Biochemist: What surface does this 75-residue minibinder cover on its target, lipoate--protein ligase from a Thermoprotei archaeon?

The target sequence is: MVERMEIVKRIPGGKTLKVEVELEKGIIKKVVFSGDFFAYPPEVFEELEESLRYTRIEEIEEKIRKYHGKIALLGLSLEDIISTLKELLELS

The starting binder is: NPPVEVFVNMTLRGDTITVRYIDLDGNEVDAFVMERPSPSMSDLDFLQLGYDEIHARADEKNLEILSIKLTDKPQ

Backbone model:
Amino acid sequence: MVERMEIVKRIPGGKTLKVEVELEKGIIKKVVFSGDFFAYPPEVFEELEESLRYTRIEEIEEKIRKYHGKIALLGLSLEDIISTLKELLELS
Amino acid sequence: NPPVEVFVNMTLRGDTITVRYIDLDGNEVDAFVMERPSPSMSDLDFLQLGYDEIHARADEKNLEILSIKLTDKPQ
């Protein structure tokens, strides 16, 4: 059974991040990040989202961190994306 | 007054940024055009200016931005 989850988080400094995840048996089937932030180049940000498909939830942080320095983010940081996704997945 | 919820589309074509604010019904409720202030300004620095103006106008007009997307990239 695929579980669909989402969280909306107000980032310090006034921006909003929405994370939507489809999860099955601890495996990410899909993730979408949205909000009033800006990511450039957009094709590399889409690549980040795609890279998380079929990823074990314990491995998401490592995969996301590989994009450090490859995406310009305005309004939030890669760490904000990581922490929000971990909160949604209850990865304590 | 509750803010009007909008999606923001930004395009960069040459030295021109065009921004459109679209409400949930698909109506354009605001828009603006910005020219690159200097030919030496990078695309990213120019996009930063567009991003800052997007938020400044949203605050002024009581708009709540649900997303900002770069579309029709000429780069």
């Amino acid at each position: 059974m695929v579980e669909r989850m989402e969280i909306v988080k107000r980032i310090p400094g006034g921006k909003t991040l929405k994370v939507e995840v489809e999860l099955e048996k601890g495996i990410i089937k899909k993730v979408v990040f949205s909000g009033d932030f800006f990511a450039y180049p957009p094709e590399v940000f889409e690549e980040l989202e795609e890279s998380l498909r079929y990823t074990r939830i314990e491995e998401i942080e490592e995969k996301i961190r590989k994009y450090h320095g490859k995406i310009a983010l305005l309004g939030l940081s890669l760490e904000d994306i990581i922490s929000t996704l971990k909160e949604l997945l209850e990865l304590s | 007054n509750p803010p009007v919820e909008v999606f923001v589309n930004m395009t960069l074509r040459g030295d021109t940024i065009t921004v459109r604010y679209i409400d949930l019904d698909g109506n354009e409720v605001d828009a603006f055009v910005m020219e690159r202030p200097s030919p030496s300004m990078s695309d990213l620095d120019f996009l930063q200016l567009g991003y800052d103006e997007i938020h400044a106008r949203a605050d002024e007009k009581n708009l709540e931005i649900l997303s900002i997307k770069l579309t029709d990239k000429p780069q």

Structural biologist: It covers a largely hydrophobic patch, including target F37, F38, Y40, P42, A72 and L74, along with charged K15 and D36 and the backbone of G35. All structures and binding effects here are computed predictions, with nothing measured.

Biochemist: Up, down, or flat: binding after the binder mutation Y51M?

Structural biologist: Predicted sharply down. Y51, on the binder's helix, rests against target K15, F37, F38 and L74 and hydrogen-bonds to the D36 backbone. With methionine, no reliable binding mode emerges, suggesting that a flexible chain cannot replace the broad ring.

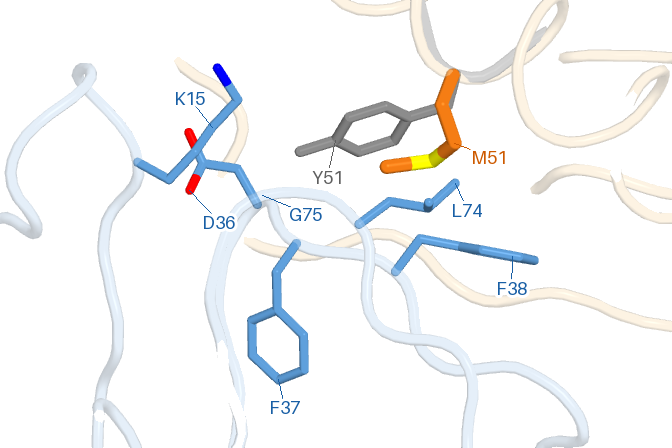
Y51M overlaid on the earlier pose, with the old side chain gray, the new one orange, and target residues including K15, F38 and L74 blue. Dashes in these pictures mark polar contacts in a single prediction; the text follows the consensus of the predictions, so the two can differ.

Biochemist: Gain, loss or no change from L44V, L47K and Y51F?

Structural biologist: A predicted loss, with no dependable pose. Binder L44 originally touches target Y40 and A72, and L47 touches target F38 and Y40. Burying lysine among those rings may be costly, but the mutations aren't separated.

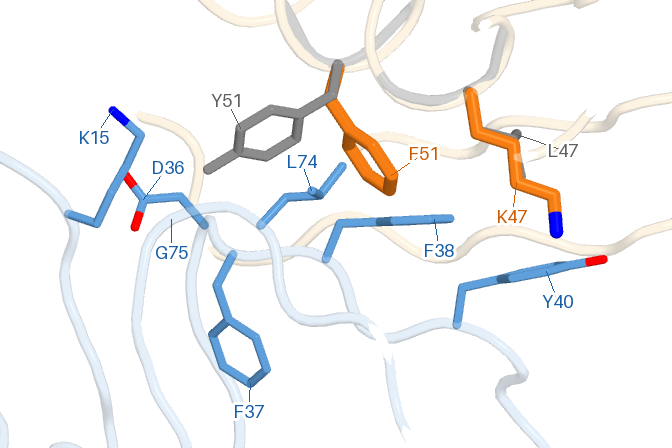
Y51F and L47K overlaid on the earlier pose, near target F37, F38, Y40 and L74.

Biochemist: Does Q48E with L66V help or hurt?

Structural biologist: Neither, as modelled. Binder position 48 still meets target L74, and loop position 66 still only grazes target G35 and D36. Binder S67 gains contact with G35, but the starting design remains the running best.

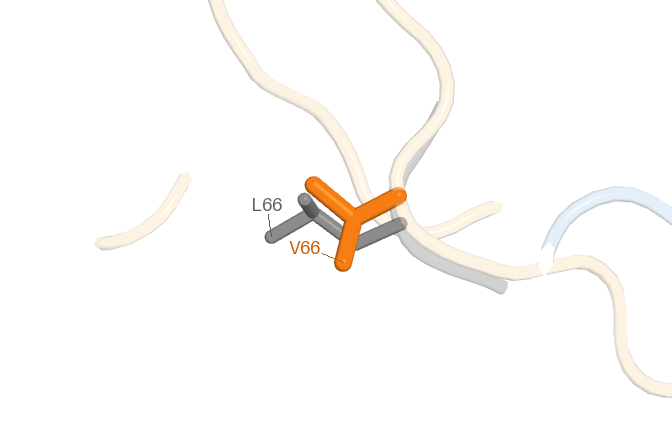
L66V, with no target residue near enough to draw.

Biochemist: What is the net effect of L47V and L70F?

Structural biologist: A net loss in predicted binding. Both leucines contact target F38 and Y40, and L70, on a binder strand, also reaches target P42. The variant can't be placed confidently. Both replacements are hydrophobic, so shape probably matters at one or both sites.

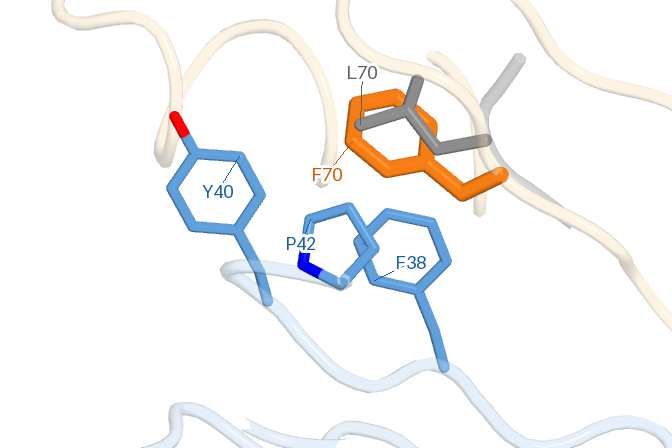
L70F beside target F38, Y40 and P42.

Biochemist: Give me a call on S67N: keep, cut, or indifferent?

Structural biologist: Indifferent; predicted binding is flat. This strand serine only brushes target G35, whereas asparagine hydrogen-bonds to that backbone and lies against target S34. The added contacts bring no clear benefit, so the running best stands.

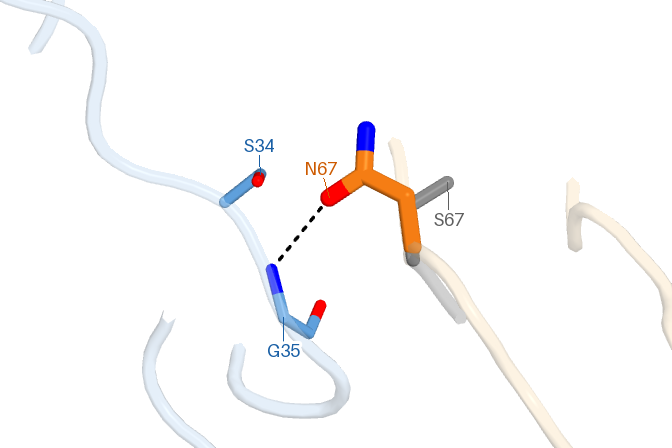
S67N beside target S34 and G35.

Biochemist: Is binding up, down, or flat after L47I?

Structural biologist: Far down in the prediction, with no trustworthy pose. Isoleucine matches leucine in size but branches nearer the backbone, which may suit the helix less well or spoil the fit against target F38 and Y40.

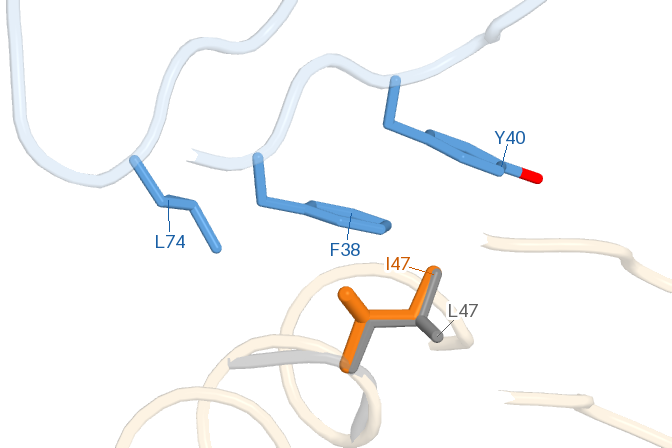
L47I overlaid on the earlier pose, near target F38, Y40 and L74.

Biochemist: Gain, loss or no change from L44W, L47E and Y51L?

Structural biologist: A computed loss, and the placement is uncertain. The binder gains bulk by target Y40 and A72, puts a charge by target F38, and gives up its ring at 51. Any of these could contribute.

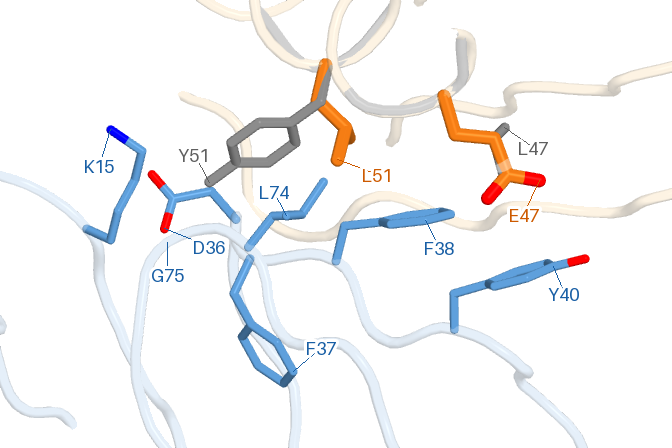
Y51L and L47E overlaid on the earlier pose, near target F37, F38, Y40 and L74.

Biochemist: Does Y51N help or hurt?

Structural biologist: It hurts predicted binding badly, leaving no convincing pose. Asparagine can form hydrogen bonds, but is probably too small and polar to cover target F37, F38 and L74 as tyrosine does.

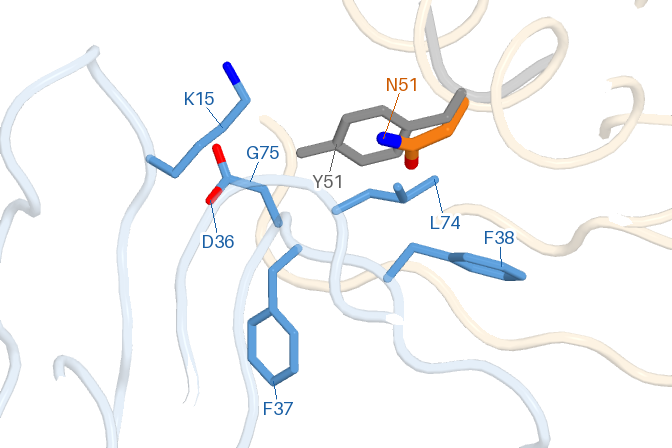
Y51N overlaid on the earlier pose, near target D36, F37, F38 and L74.

Biochemist: What is the net effect of L44Y, I65K and I68H?

Structural biologist: A predicted net loss. Besides changing L44 on the helix, this replaces strand isoleucines that lean on target D36; binder I68 also pairs backbone to backbone with target G35. Without a reliable pose, I can't assign the cause.

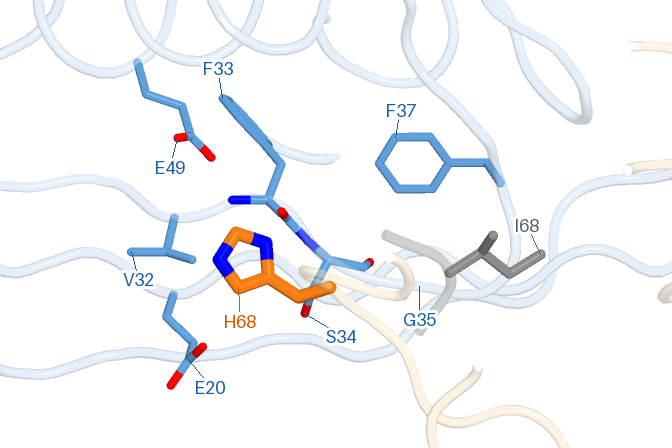
I68H overlaid on the earlier pose, with target residues including S34, G35 and F37.

Biochemist: Keep, cut, or indifferent on M10I with H55N?

Structural biologist: Keep both; predicted binding improves. Strand position 10 retains contact with target F38. On the helix, H55 touches target K15 and D36 and bonds to the D36 backbone, while N55 instead hydrogen-bonds to K15. Binder Y51 now reaches target G75, and binder I68 gains target F38 but loses its G35 backbone bond. Neither mutation can take sole credit.

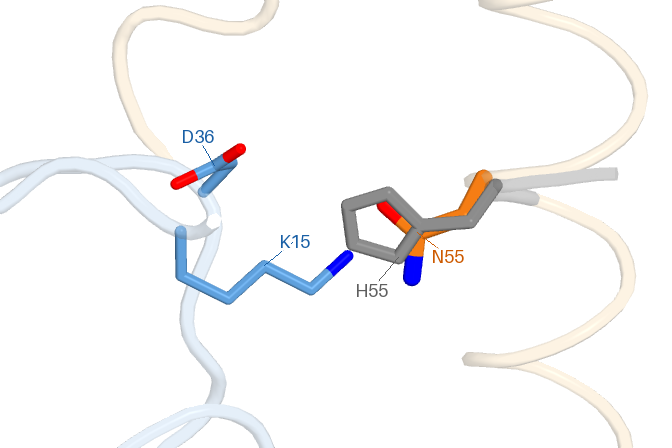
H55N beside target K15 and D36.

Biochemist: Up, down, or flat after adding Q48R, E64L and S67N?

Structural biologist: Predicted up, so all three carry forward. Binder R48 keeps the contact with target L74, and position 64 has no steady contact either way. N67 again engages target S34 and the G35 backbone, and binder I68 regains its G35 bond. S67N alone was neutral earlier, so these contacts may not be the whole explanation.

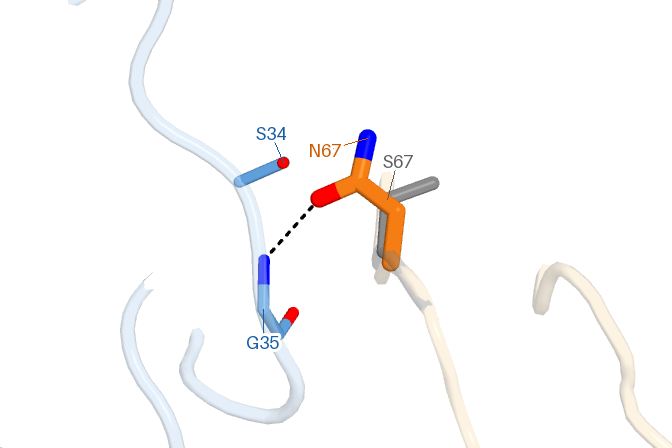
S67N with target S34 and G35.

Biochemist: Gain, loss or no change from D72L?

Structural biologist: A large predicted gain, making this the running best. The strand aspartate has no steady target contact, whereas leucine settles against target Y40 and P42, plausibly extending the hydrophobic interface over their rings. Binder D43 also picks up target Y40, and binder I68 reaches target F37.

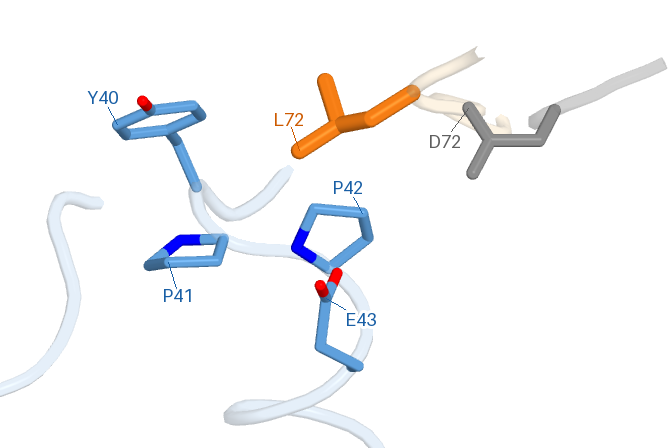
D72L near target Y40 and P42, with the old binder overlaid on the new pose.

Biochemist: Does N55E with L70Y help or hurt?

Structural biologist: It hurts greatly in the prediction, and no pose is dependable. Glutamate might seem suited to target K15, the partner of N55, while tyrosine may crowd the space L70 fills against target F38, Y40 and P42. Their effects can't be separated.

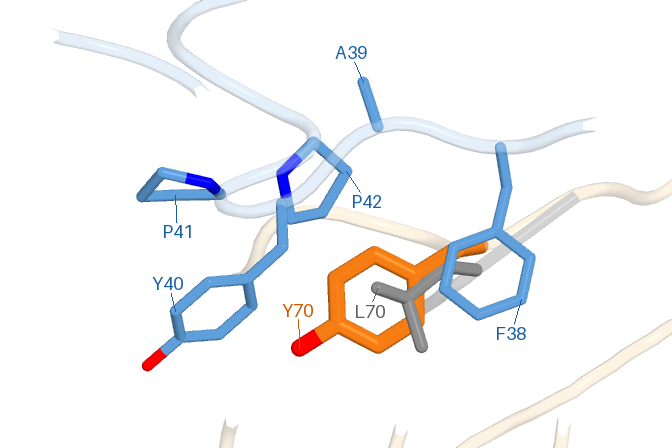
L70Y overlaid on the earlier pose, near target F38, Y40 and P42.

Biochemist: What is the net effect when the running best takes L44A and Y51M?

Structural biologist: A large net loss in modelled binding. Alanine loses target A72 and scarcely reaches Y40. Methionine retains target F37, F38 and L74 but loses K15, G75 and the D36 bond. Binder L66 also loses a backbone bond to target G35. Thinner packing along the helix is a likely cause.

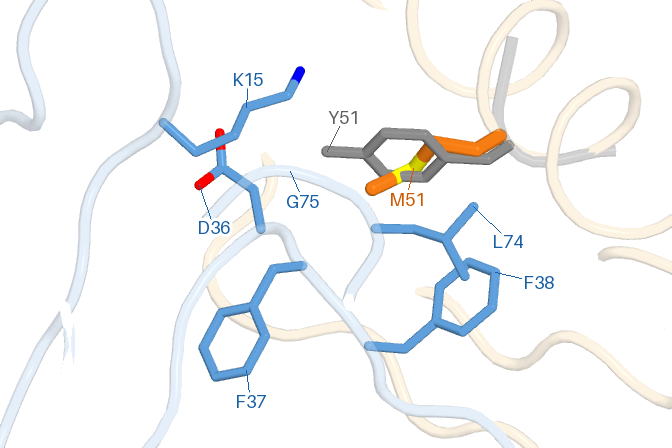
Y51M among target K15, F37, F38 and L74.

Biochemist: Your call on L44W: keep, cut, or indifferent?

Structural biologist: Cut; predicted binding worsens sharply. Tryptophan keeps target Y40 and A72 and adds F38 and L74, but binder D43, Y51 and I68 lose touch with target Y40, G75 and F37, respectively. The bulky ring may make its contacts at the expense of the wider fit.

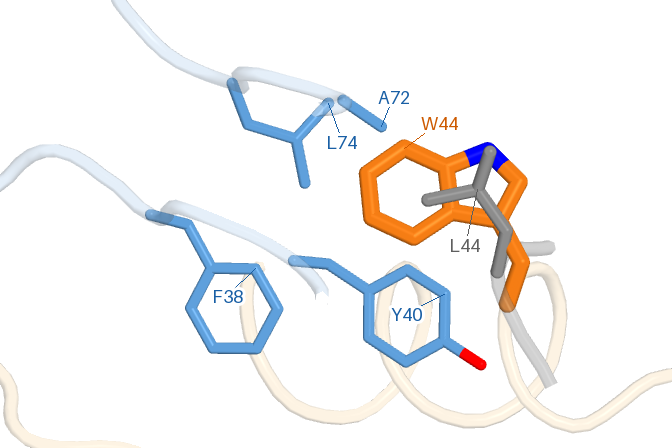
L44W among target F38, Y40, A72 and L74.

Biochemist: Up, down, or flat with R48Y and I68V?

Structural biologist: Down, as computed. Tyrosine still meets target L74, and valine preserves the backbone bond to target G35 but no longer reaches F37. That shorter reach could matter, though R48Y may contribute too.

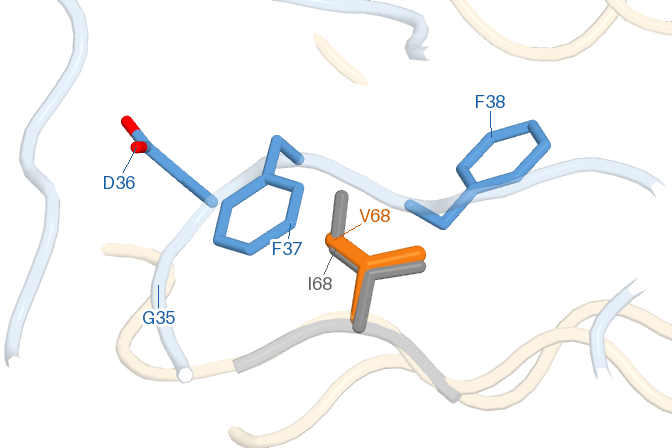
I68V beside target G35, D36, F37 and F38.

Biochemist: Gain, loss or no change from Y51R and I68T?

Structural biologist: A large predicted loss. Arginine forms a salt bridge with target D36 but sits near the like charge of target K15, which loses its bond to binder N55. Both mutated positions lose target F37. Repulsion and poorer packing may outweigh the new bridge.

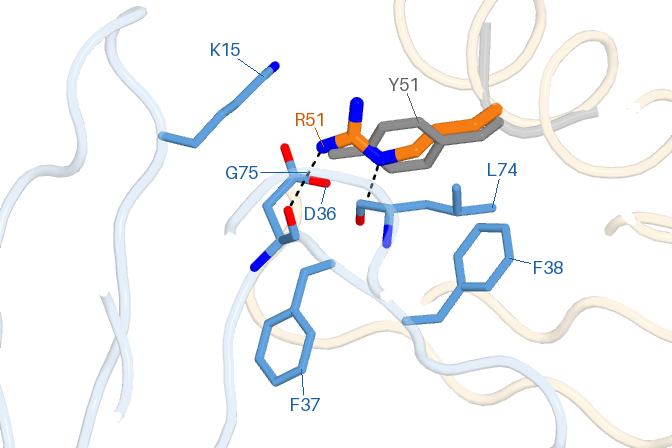
Y51R among target K15, D36, F38 and L74.

Biochemist: Does Y51F alone help or hurt?

Structural biologist: Neither, by prediction, so tyrosine stays. Phenylalanine keeps target K15, F38, L74 and G75 while losing F37 and the D36 hydrogen bond. In this background, the ring appears to matter more than its hydroxyl.

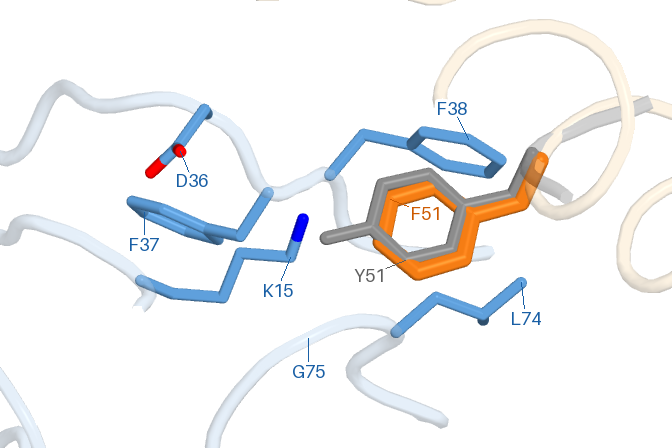
Y51F among target K15, F38, L74 and G75.

Biochemist: What is the net effect of Y51N, L66H and L72M?

Structural biologist: A large predicted net loss. H66 keeps the backbone bond to target G35, and M72 still covers target Y40 and P42. N51 holds only target F38 and L74, and binder I10 and N67 lose their contacts. Y51N is the likeliest cause, given its earlier effect alone.

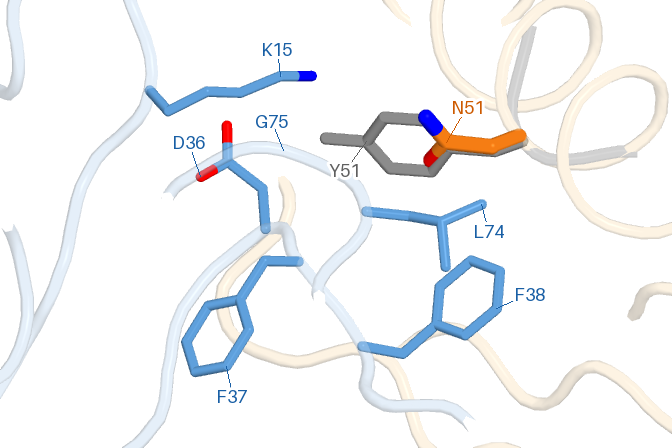
Y51N among target K15, F37, F38 and L74.

Biochemist: Which design comes out best overall?

Structural biologist: The one carrying M10I, Q48R, H55N, E64L, S67N and D72L. It has a confidently modelled interface and far better predicted binding than the start.

Its sequence is: NPPVEVFVNITLRGDTITVRYIDLDGNEVDAFVMERPSPSMSDLDFLRLGYDEINARADEKNLLILNIKLTLKPQ

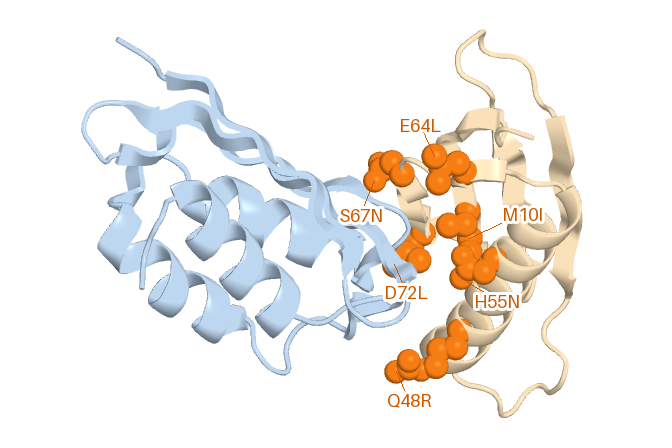
The final complex, with the target pale blue, the binder pale orange, and side chains that differ from the start as orange spheres.

Biochemist: So what does this target want from a binder?

Structural biologist: The predictions favor closely fitted hydrophobic coverage. On the binder's helix, that means tyrosine or phenylalanine at 51 against target F38 and L74, with leucines at 44 and 47 around target Y40. On the strand, they favor leucine at 72 over target Y40 and P42, the clearest single gain. Keeping I68 and L70 also looks favorable, though those change only in combinations.

Around that core, binder 66 and 68 pair with the target's G35 backbone. Binder N55 bonding to target K15, N67 to G35, I10 against F38 and R48 against L74 all belong to favored combinations, with none shown to help alone.

The predictions argue against methionine or asparagine at 51, isoleucine at 47 and tryptophan at 44 and, less directly, against charges at 47 or 51. Extra contacts are no guarantee of better predicted binding, especially when they disturb the surrounding fit.